# Fitting a minibinder to the strands and loops of a DUF4440 protein

A site that mixes hydrophobic strands with polar loops poses a chemical problem: a binder must cover the oily side chains without stripping water from polar groups that it cannot pair. Here the site belonged to a DUF4440 domain-containing protein from Pseudomonadota, and its partner was a 74-residue minibinder. All structures and binding changes described here were computed, not measured.

Target sequence: MRIAAFGAALTLTASMAMADAKQEVLDSLHAFNVRFNEYTVTKNVDGLVGLYSDDTLWIEQNKPLVQGQDAVRQTFAFLASKDAVNDHSIDKLVVADDGSLAVMVGTAIVKVEEFNLDTTGTFLFVLRPHEDSWQIVTDMWHQHQPHDTQQ

Starting binder: MIVLNLSDDVEVDFYYKDGEFYLRASDKDLLEAIRDYLLDQAGGSDDIVGNIVFEVVPDEDDPDSYFLVIRERD

Backbone model:
Amino acid sequence: MRIAAFGAALTLTASMAMADAKQEVLDSLHAFNVRFNEYTVTKNVDGLVGLYSDDTLWIEQNKPLVQGQDAVRQTFAFLASKDAVNDHSIDKLVVADDGSLAVMVGTAIVKVEEFNLDTTGTFLFVLRPHEDSWQIVTDMWHQHQPHDTQQ
Amino acid sequence: MIVLNLSDDVEVDFYYKDGEFYLRASDKDLLEAIRDYLLDQAGGSDDIVGNIVFEVVPDEDDPDSYFLVIRERD
């Protein structure tokens, strides 16, 4: 029975190693979100744009889709110019089994005092590994009530 | 770099329900191009990247509309 006990120990060790690797990926996505929020607080528009791929998709509710970093820069430069609050919290993370892609769903709080704007909404990022971190290849924003439409 | 041929006339809307995200548009080819773009980011050629599904389906309530569904496989 020593072979069976040895085999069980090896299986448990491999399972713990896989759980550690997945947790490291999840931690890196949380660290990405911390960096994103740090850039919004410090009004670092160049830093924010740098989190997006050159061909990123920018998708706002009820608007034509646009591609590229110009929409990203225009949006964050506008928010920075207004001393806007823009804060992201993560609600759900989905990581592909091979780590090649991640989906981050969360809640964004946007406040612009000048316009009496105080809104929340759902954001969705599709991210891919890039260098030692992540890069946003698609940014979707749904500024509205939490009630989903049944389809 | 993948460049999409985008139409100024086609608006995109989306919904979040039951942990699934739906991108809705009247242009099925646009939604399929977005799906193919997303799959290419992971170097895949299937409709699936691991446990993440990117699926284009018709809107059962509106014959002129389609959804791109982003969801986790069970």
């Amino acid at each position: 029975m020593r072979i069976a006990a040895f085999g069980a120990a090896l299986t448990l060790t491999a399972s713990m190693a896989m759980a550690d690797a997945k947790q490291e990926v999840l931690d890196s996505l949380h660290a990405f979100n911390v960096r994103f929020n740090e850039y919004t607080v410090t009004k670092n528009v160049d830093g924010l744009v740098g989190l997006y791929s050159d061909d990123t998709l920018w998708i706002e509710q009820n608007k034509p889709l646009v591609q590229g970093q110009d929409a990203v820069r225009q949006t964050f430069a506008f928010l920075a110019s207004k001393d806007a609050v823009n804060d992201h919290s993560i609600d759900k993370l989905v990581v592909a089994d091979d780590g090649s892609l991640a989906v981050m769903v969360g809640t964004a709080i946007v406040k612009v005092e000048e316009f009496n704007l105080d809104t929340t909404g759902t954001f969705l990022f599709v991210l891919r590994p890039h260098e030692d971190s992540w890069q946003i290849v698609t940014d979707m924003w749904h500024q509205h009530q939490p009630h989903d439409t049944q389809q | 770099m993948i460049v999409l041929n985008l139409s100024d006339d086609v608006e995109v809307d989306f919904y979040y329900k039951d942990g699934e995200f739906y991108l809705r548009a009247s242009d099925k080819d646009l939604l399929e191009a977005i799906r193919d773009y997303l799959l290419d980011q992971a170097g895949g050629s299937d409709d699936i990247v691991g446990n993440i599904v990117f699926e284009v389906v018709p809107d059962e309530d509106d014959p002129d509309s389609y959804f791109l569904v982003i969801r986790e496989r069970d």

Each step made several substitutions in the reference, the best binder up to that point. Because they came together, an outcome belonged to the whole set.

## The helix and the first strand

In step 1, the binder with L6Y, D13N, Y37I and L38F was predicted to underperform the reference by a wide margin. It could not be placed reliably on the target. In the binder's helix, Tyr37 had hydrogen-bonded to the backbone of target Asp55 and Val137, while Leu38 lay against target Val126. Isoleucine has no hydroxyl to make those bonds, and the new rings at positions 6 and 38 may have added crowding.

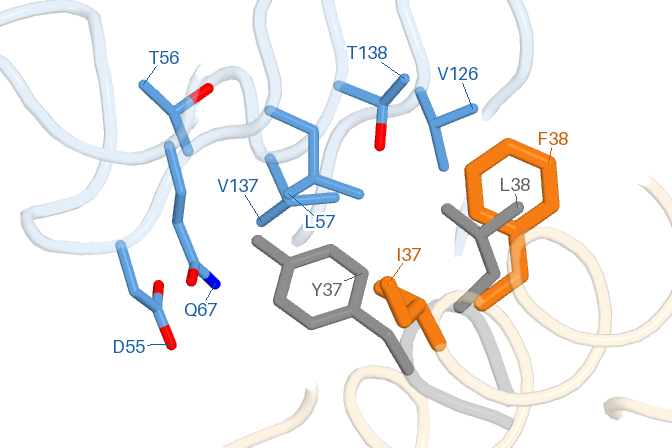
Y37I and L38F near target Asp55, Leu57, Val126 and Val137, with old side chains gray, new ones orange and target residues blue. The close-ups each come from a single predicted structure, whose polar contacts are dashed; the description keeps to bonds found in a majority of the models.

Against the reference, the I2K, V10W and F14L variant of step 2 roughly tied on predicted affinity. In the binder's first strand, Leu14 kept phenylalanine's contacts with target Met140, Trp141 and His142 but gave up Ile59, Glu60 and Gln61. Binder Lys2 and Trp10 only grazed the target. A smaller hydrophobic residue seemed tolerable at position 14, but a tie did not replace the reference.

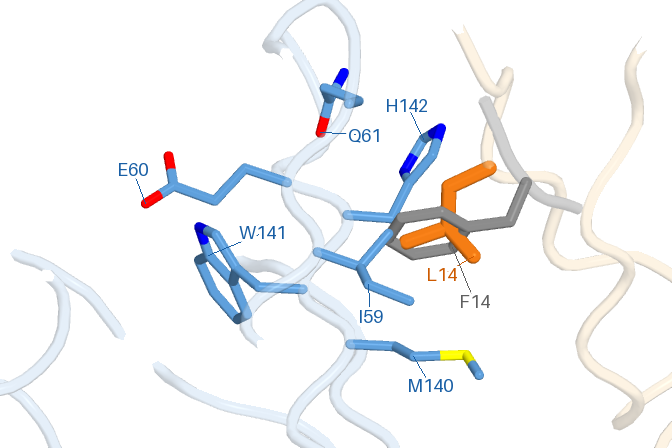
F14L with target Ile59, Gln61, Met140, Trp141 and His142.

In step 3, the binder was changed by L6I, D13P and I52Y. What followed was a severe predicted impairment, with no dependable bound structure. Binder Ile52, in the third strand, had nestled among target Val94, Ala96 and Val103, where tyrosine may have been too bulky. Proline, lacking a backbone NH, could also have distorted the first strand.

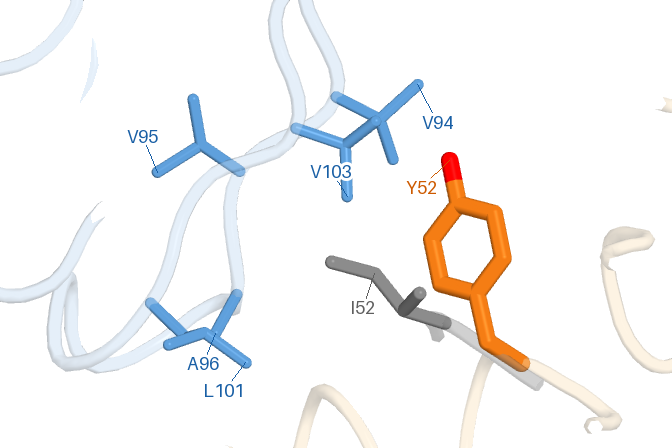
I52Y with target Val94, Ala96 and Val103.

Taken together, F14Y, Q41L and G50N in step 4 appeared to disfavor modelled binding strongly. The new contacts could not be established. Gln41 of the binder's helix had hydrogen-bonded to target Arg128, which a leucine side chain cannot do. Binder Tyr14 also brought a hydroxyl to a position beside target Ile59 and Met140, where burying it might have been costly.

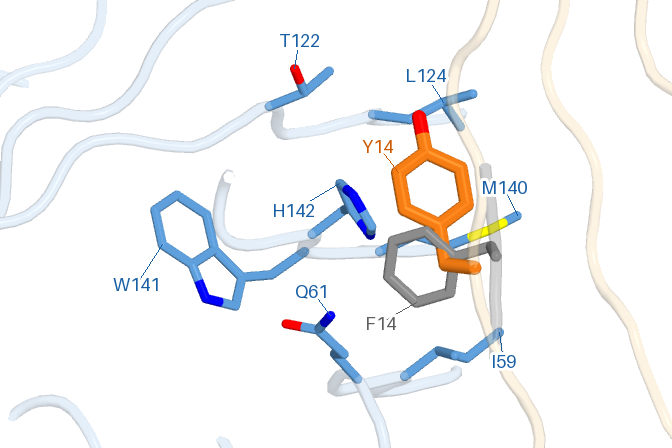
F14Y with target Ile59, Leu124, Met140 and His142.

The predicted effect of K17E, Q41M, N51H and D59H in step 5 was strongly negative. The binding geometry was uncertain, but methionine would be a poor substitute in the hydrogen bond to target Arg128. Histidine might also have disturbed the bond from binder Asn51 to the backbone of target Asp97. Binder Lys17 and Asp59 had made no lasting target contact.

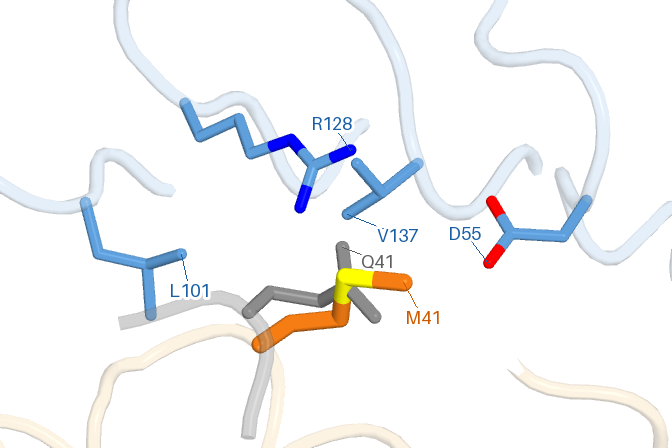
Q41M with target Arg128 and Val137.

## The loops and the rim of the site

In step 6, the binder with V12W, F21L and A42K underperformed the reference in the prediction. Binder Trp12 reached more of the target, but lost the backbone hydrogen bonds that valine had made with target Asn62 and Lys63. Binder Leu21 gave up target Met140 for Val105, and position 42 shifted from target Leu101 to Ser100. The extra packing may not have repaid the lost backbone pairing.

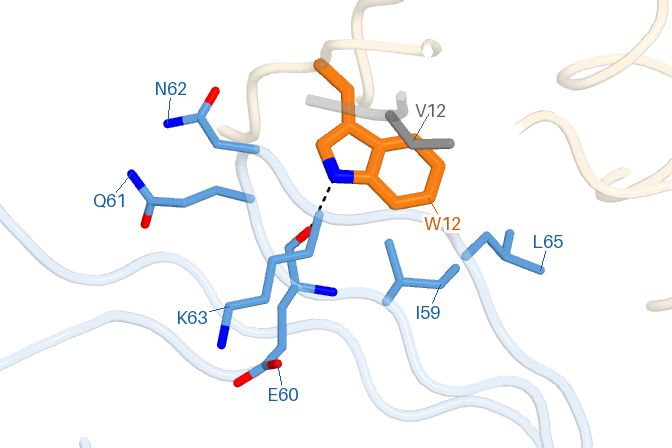
V12W with target Ile59, Asn62, Lys63 and Leu65.

Against the reference, the Y16T, K17S and N51T variant of step 7 came out about level on computed affinity. Binder Tyr16 had rested on target Val105 and Thr122, whereas threonine only brushed Thr122. In a binder loop, Thr51 bonded to the backbone of target Val95 instead of Asp97. Neither original side chain seemed indispensable, and position 17 stayed clear of the target.

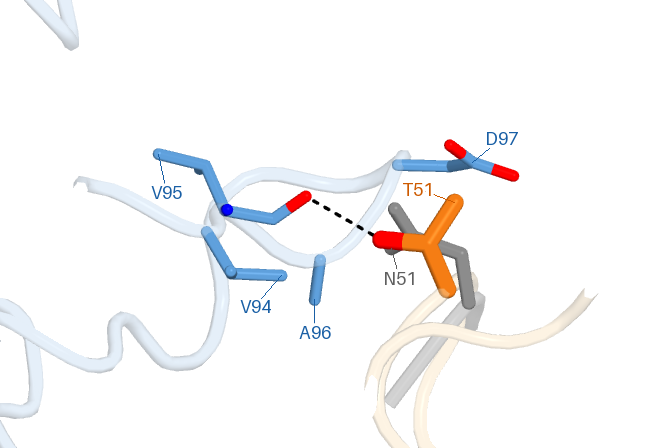
N51T with target Val94 through Asp97.

Step 8 changed the binder by Y16Q, N51Y and E72Q, and a large predicted impairment followed. Binder Gln16 lost steady contact with the target, but Tyr51 still engaged target Asp97 and Gln72 still met target Val94. Since losing the packing at position 16 had been tolerated in step 7, the contacts did not explain so large a drop.

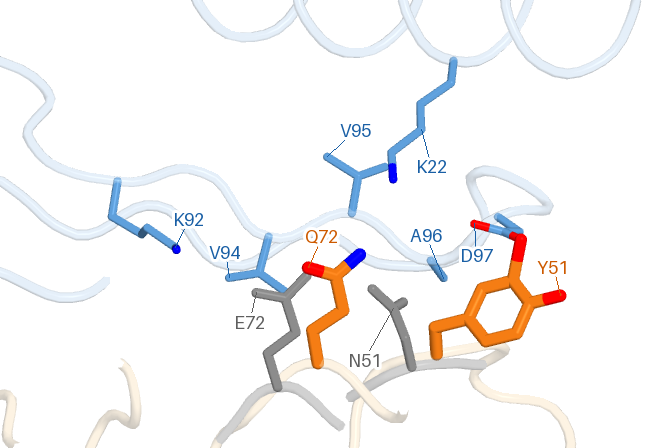
N51Y and E72Q with target Lys92, Val94 and Asp97.

As a set, L4I, I34K and D59A in step 9 appeared to disfavor predicted binding heavily. No trustworthy complex emerged. Ile34 of the binder's helix had sat against target Leu57 and Leu65, and binder Leu4 had shared Leu57. Placing a charged lysine among these leucines was a plausible cause, because burying a charge without a partner is expensive.

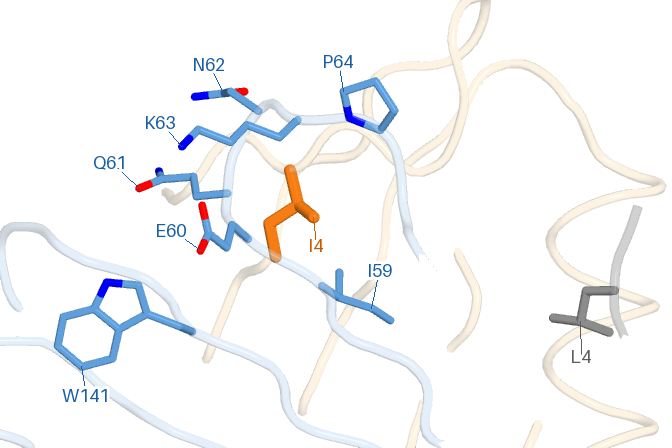
L4I, with the variant laid onto the earlier design's pose and target Ile59 through Pro64 and Trp141 drawn.

## The face over the target's strands

The effect of F14W, A42T and F54V on modelled binding in step 10 was negative. Binder Trp14 gained target Thr122 and Leu124 and a hydrogen bond to the Trp141 backbone, but left Ile59, Glu60 and Gln61. Target Leu101 stayed in contact with binder position 42 but lost position 54, where valine was probably too short. The larger ring had moved the packing at position 14 more than extended it.

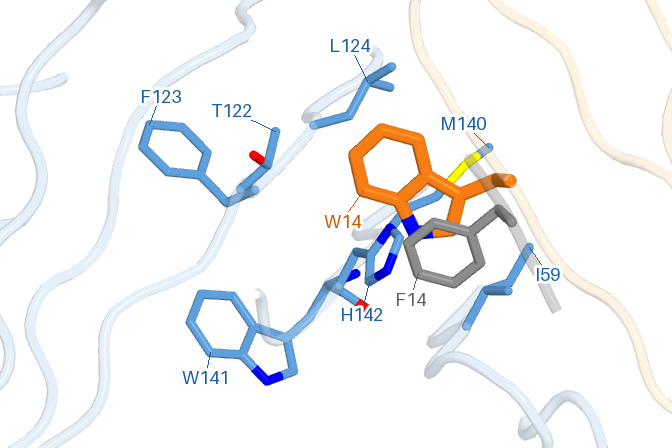
F14W with target Thr122, Leu124, Met140 and Trp141.

In step 11, the binder with E11V, F14L, Y15F and F67L was predicted to roughly match the reference. Binder Leu14 lay against target Leu124, Met140 and His142, again suggesting that leucine suited this largely nonpolar patch. Binder Val11 surrendered most of glutamate's contact with target Asn62, Lys63 and Pro64 without evident net cost. Positions 15 and 67 had no steady target partner before or after.

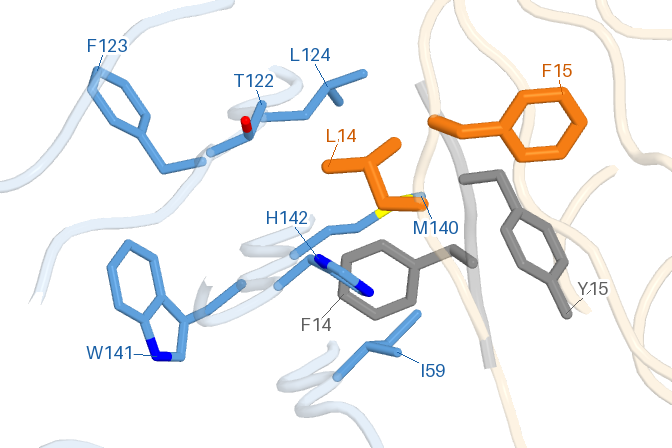
F14L and Y15F with target Leu124, Met140 and His142.

Against the reference, the E11Y, G50Q, F54R and D59L variant of step 12 lost heavily on predicted affinity. Its placement was unresolved. Binder Phe54 had covered target Leu101, an unpromising neighbor for arginine. Replacing Gly50 might also have strained a binder loop, and Tyr11 might have crowded the target loop around Lys63.

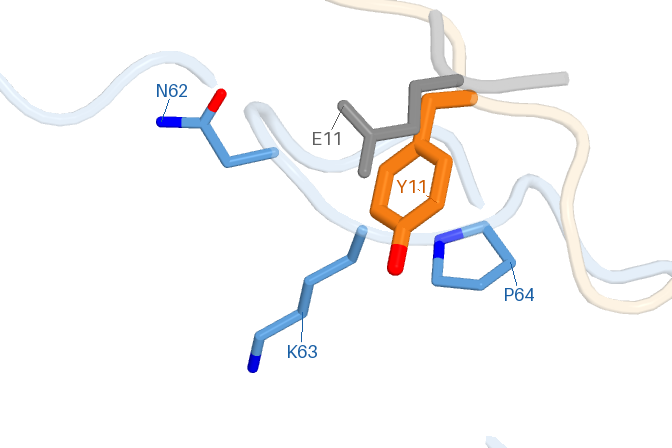
E11Y with target Asn62, Lys63 and Pro64.

In step 13, the binder was changed by E11R, F14Y, Y15F and Y16I. The computed result was a severe impairment, without a credible bound arrangement. Y15F and other substitutions at positions 11 and 16 had appeared in ties, whereas Tyr14 had now accompanied two large losses. That cast suspicion on its hydroxyl, although binder Arg11 could also have been repelled by target Lys63.

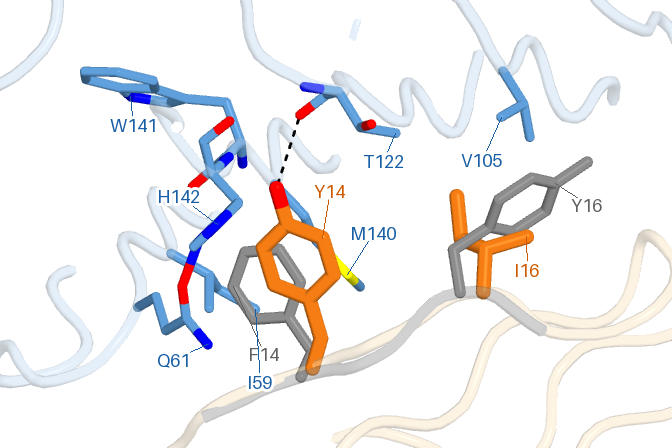
F14Y and Y16I with target Val105, Thr122, Met140 and His142.

In combination, F14S, A42N, N51R and E72G in step 14 appeared to disfavor computed binding. Binder Ser14 hydrogen-bonded with target Trp141 and His142 but supplied none of the ring's packing. Binder Asn42 gained a bond to target Ser100, while Arg51 and Gly72 only skimmed target Val94. The new polar contacts apparently did not make up for the lost coverage.

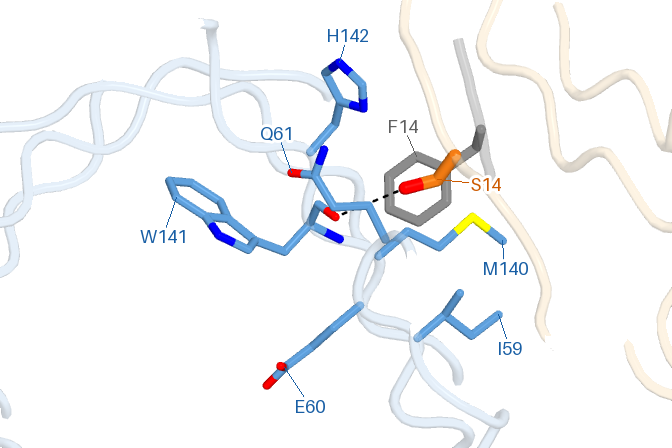
F14S with target Ile59, Met140, Trp141 and His142.

## Around the target's polar loops

The expected effect of E11S, D18Y, Y37E and F67M on binding in step 15 was sharply negative. No reliable structure was available to show why. Glutamate at binder position 37 removed a ring that had covered target Leu57 and Val137, and would have put a negative charge near target Asp55. Binder positions 18 and 67 had lain outside the steady interface.

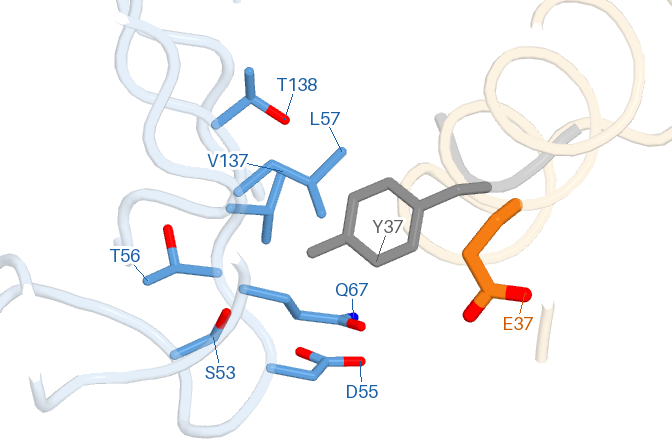
Y37E, with the variant laid onto the earlier design's pose and target Asp55, Leu57 and Val137 drawn.

In step 16, the binder with I2K, V12A and D13N was predicted to outbind the reference, and all three substitutions were carried forward. Binder Ala12 kept the backbone pairing with target Asn62 and Lys63 while touching Gln61 in place of Ile59. Nearby, the backbone of binder Phe14 switched its hydrogen bond from target His142 to Gln61. Binder Lys2 retained the backbone bonds to target Asp55 and Gln67, and Asn13 made only glancing contact. The smaller alanine may have let the loop settle more comfortably, although no variant isolated it.

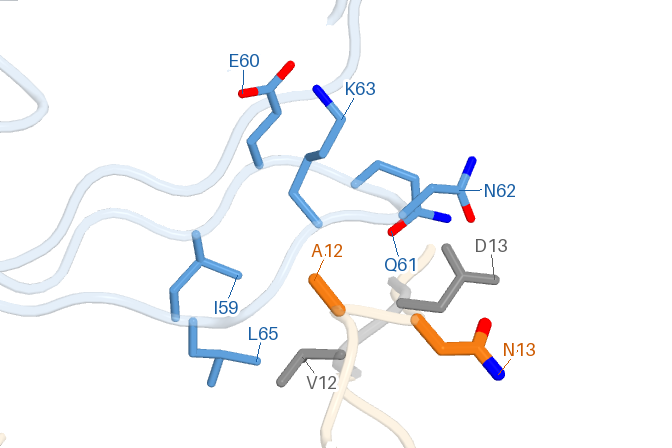
V12A and D13N with target Ile59, Gln61, Asn62 and Lys63.

Against this new reference, the G19Q, G50Y and E72W variant of step 17 lost on predicted affinity. In the reference, Glu72 of the binder's fourth strand formed a salt bridge with target Lys92. Tryptophan lay against target Lys92 and Val94 but could not pair with the charge, a possible reason for the decline. Binder Gln19 and Tyr50 added no firm contact, and Glu11 lost its packing on target Asn62 and Lys63.

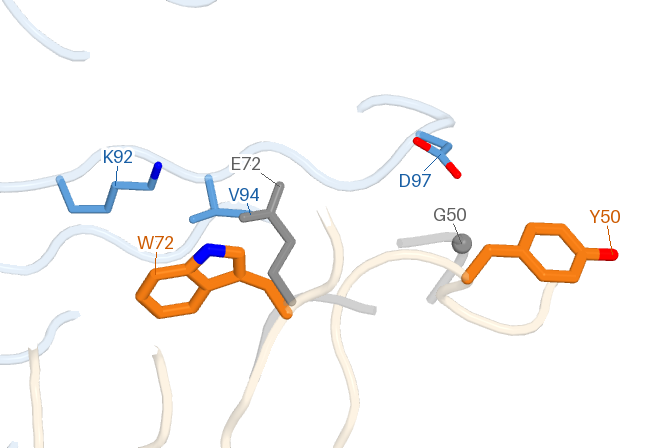
E72W and G50Y with target Lys92, Val94 and Asp97.

In step 18, the binder was changed by M1S, V3R, D8P and Y15F. What followed was a predicted enhancement, and this variant became the reference. Binder Val3 had scarcely reached target Gln67, whereas Arg3 lay against target Asp55, a contact that Ser1 also kept. Positive charge may have suited this acidic loop, although no salt bridge was modelled there. Binder Pro8 stayed at the fringe and might have stiffened its loop, while Phe15 remained off the interface. Farther away, binder Ile70 gained target Val103 and Leu124.

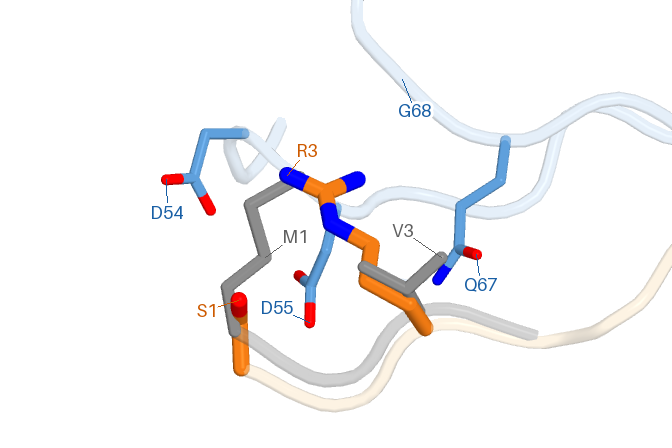
M1S and V3R with target Asp54, Asp55 and Gln67.

Taken together, A12V, Y37F and I52L in step 19 appeared to disfavor predicted binding and were not kept. Binder Phe37 preserved the ring's packing but lost the hydrogen bonds to the backbone of target Asp55 and Val137. Binder Leu52 held target Ala96 but no longer met Val94 or Val103. With valine back at position 12, binder Phe14 also lost its packing on target Ile59 and Gln61. Any of these could have contributed.

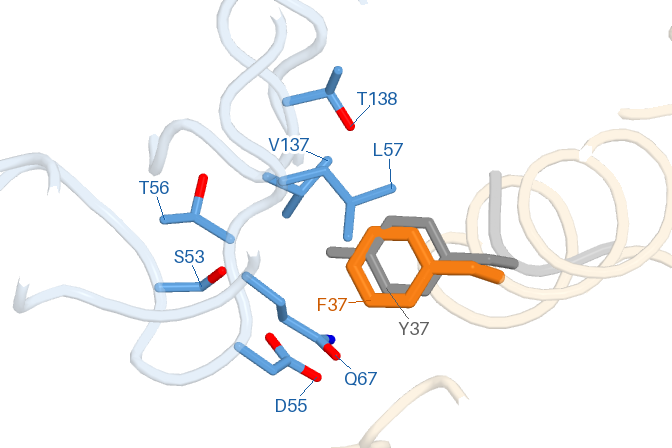
Y37F with target Asp55, Leu57 and Val137.

## The whole interface

The best design was that of step 18, carrying M1S, I2K, V3R, D8P, V12A, D13N and Y15F. It was predicted to bind far better than the starting binder, and its interface was modelled with confidence.

Final binder: SKRLNLSPDVEANFFYKDGEFYLRASDKDLLEAIRDYLLDQAGGSDDIVGNIVFEVVPDEDDPDSYFLVIRERD

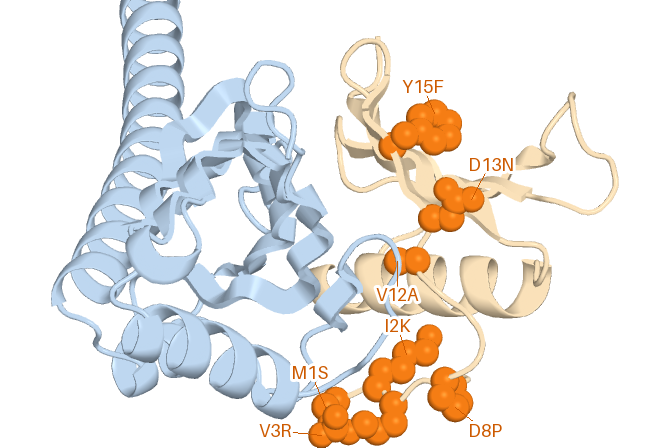
The whole final complex, with the target pale blue, the binder pale orange and side chains that differ from the start as orange spheres.

The predictions favored keeping the binder's hydrophobic center and adjusting its N-terminal stretch, though every preference was inferred from grouped substitutions. Binder position 14 suited phenylalanine, or leucine, against target Met140 and His142. Position 37 suited tyrosine, whose ring packed while its hydroxyl bonded to the target backbone. Isoleucine was preferred at position 52, against target Val94, Ala96 and Val103, as were nonpolar residues at positions 34 and 54, over target Leu57 and Leu101 respectively.

Around that center, the predictions favored binder Gln41 as a partner for target Arg128, and binder Glu72 for target Lys92. They also favored a small residue at position 12 that preserved backbone pairing with target Asn62 and Lys63, and possibly positive charge near target Asp55.

They weighed against tyrosine, tryptophan or serine at binder position 14, extra bulk at 12, 42 or 52, and charges at 34, 37 or 54. Sets that removed the hydrogen-bonding groups at 37 or 41 consistently fared worse in the predictions, even when the replacement was similar in size.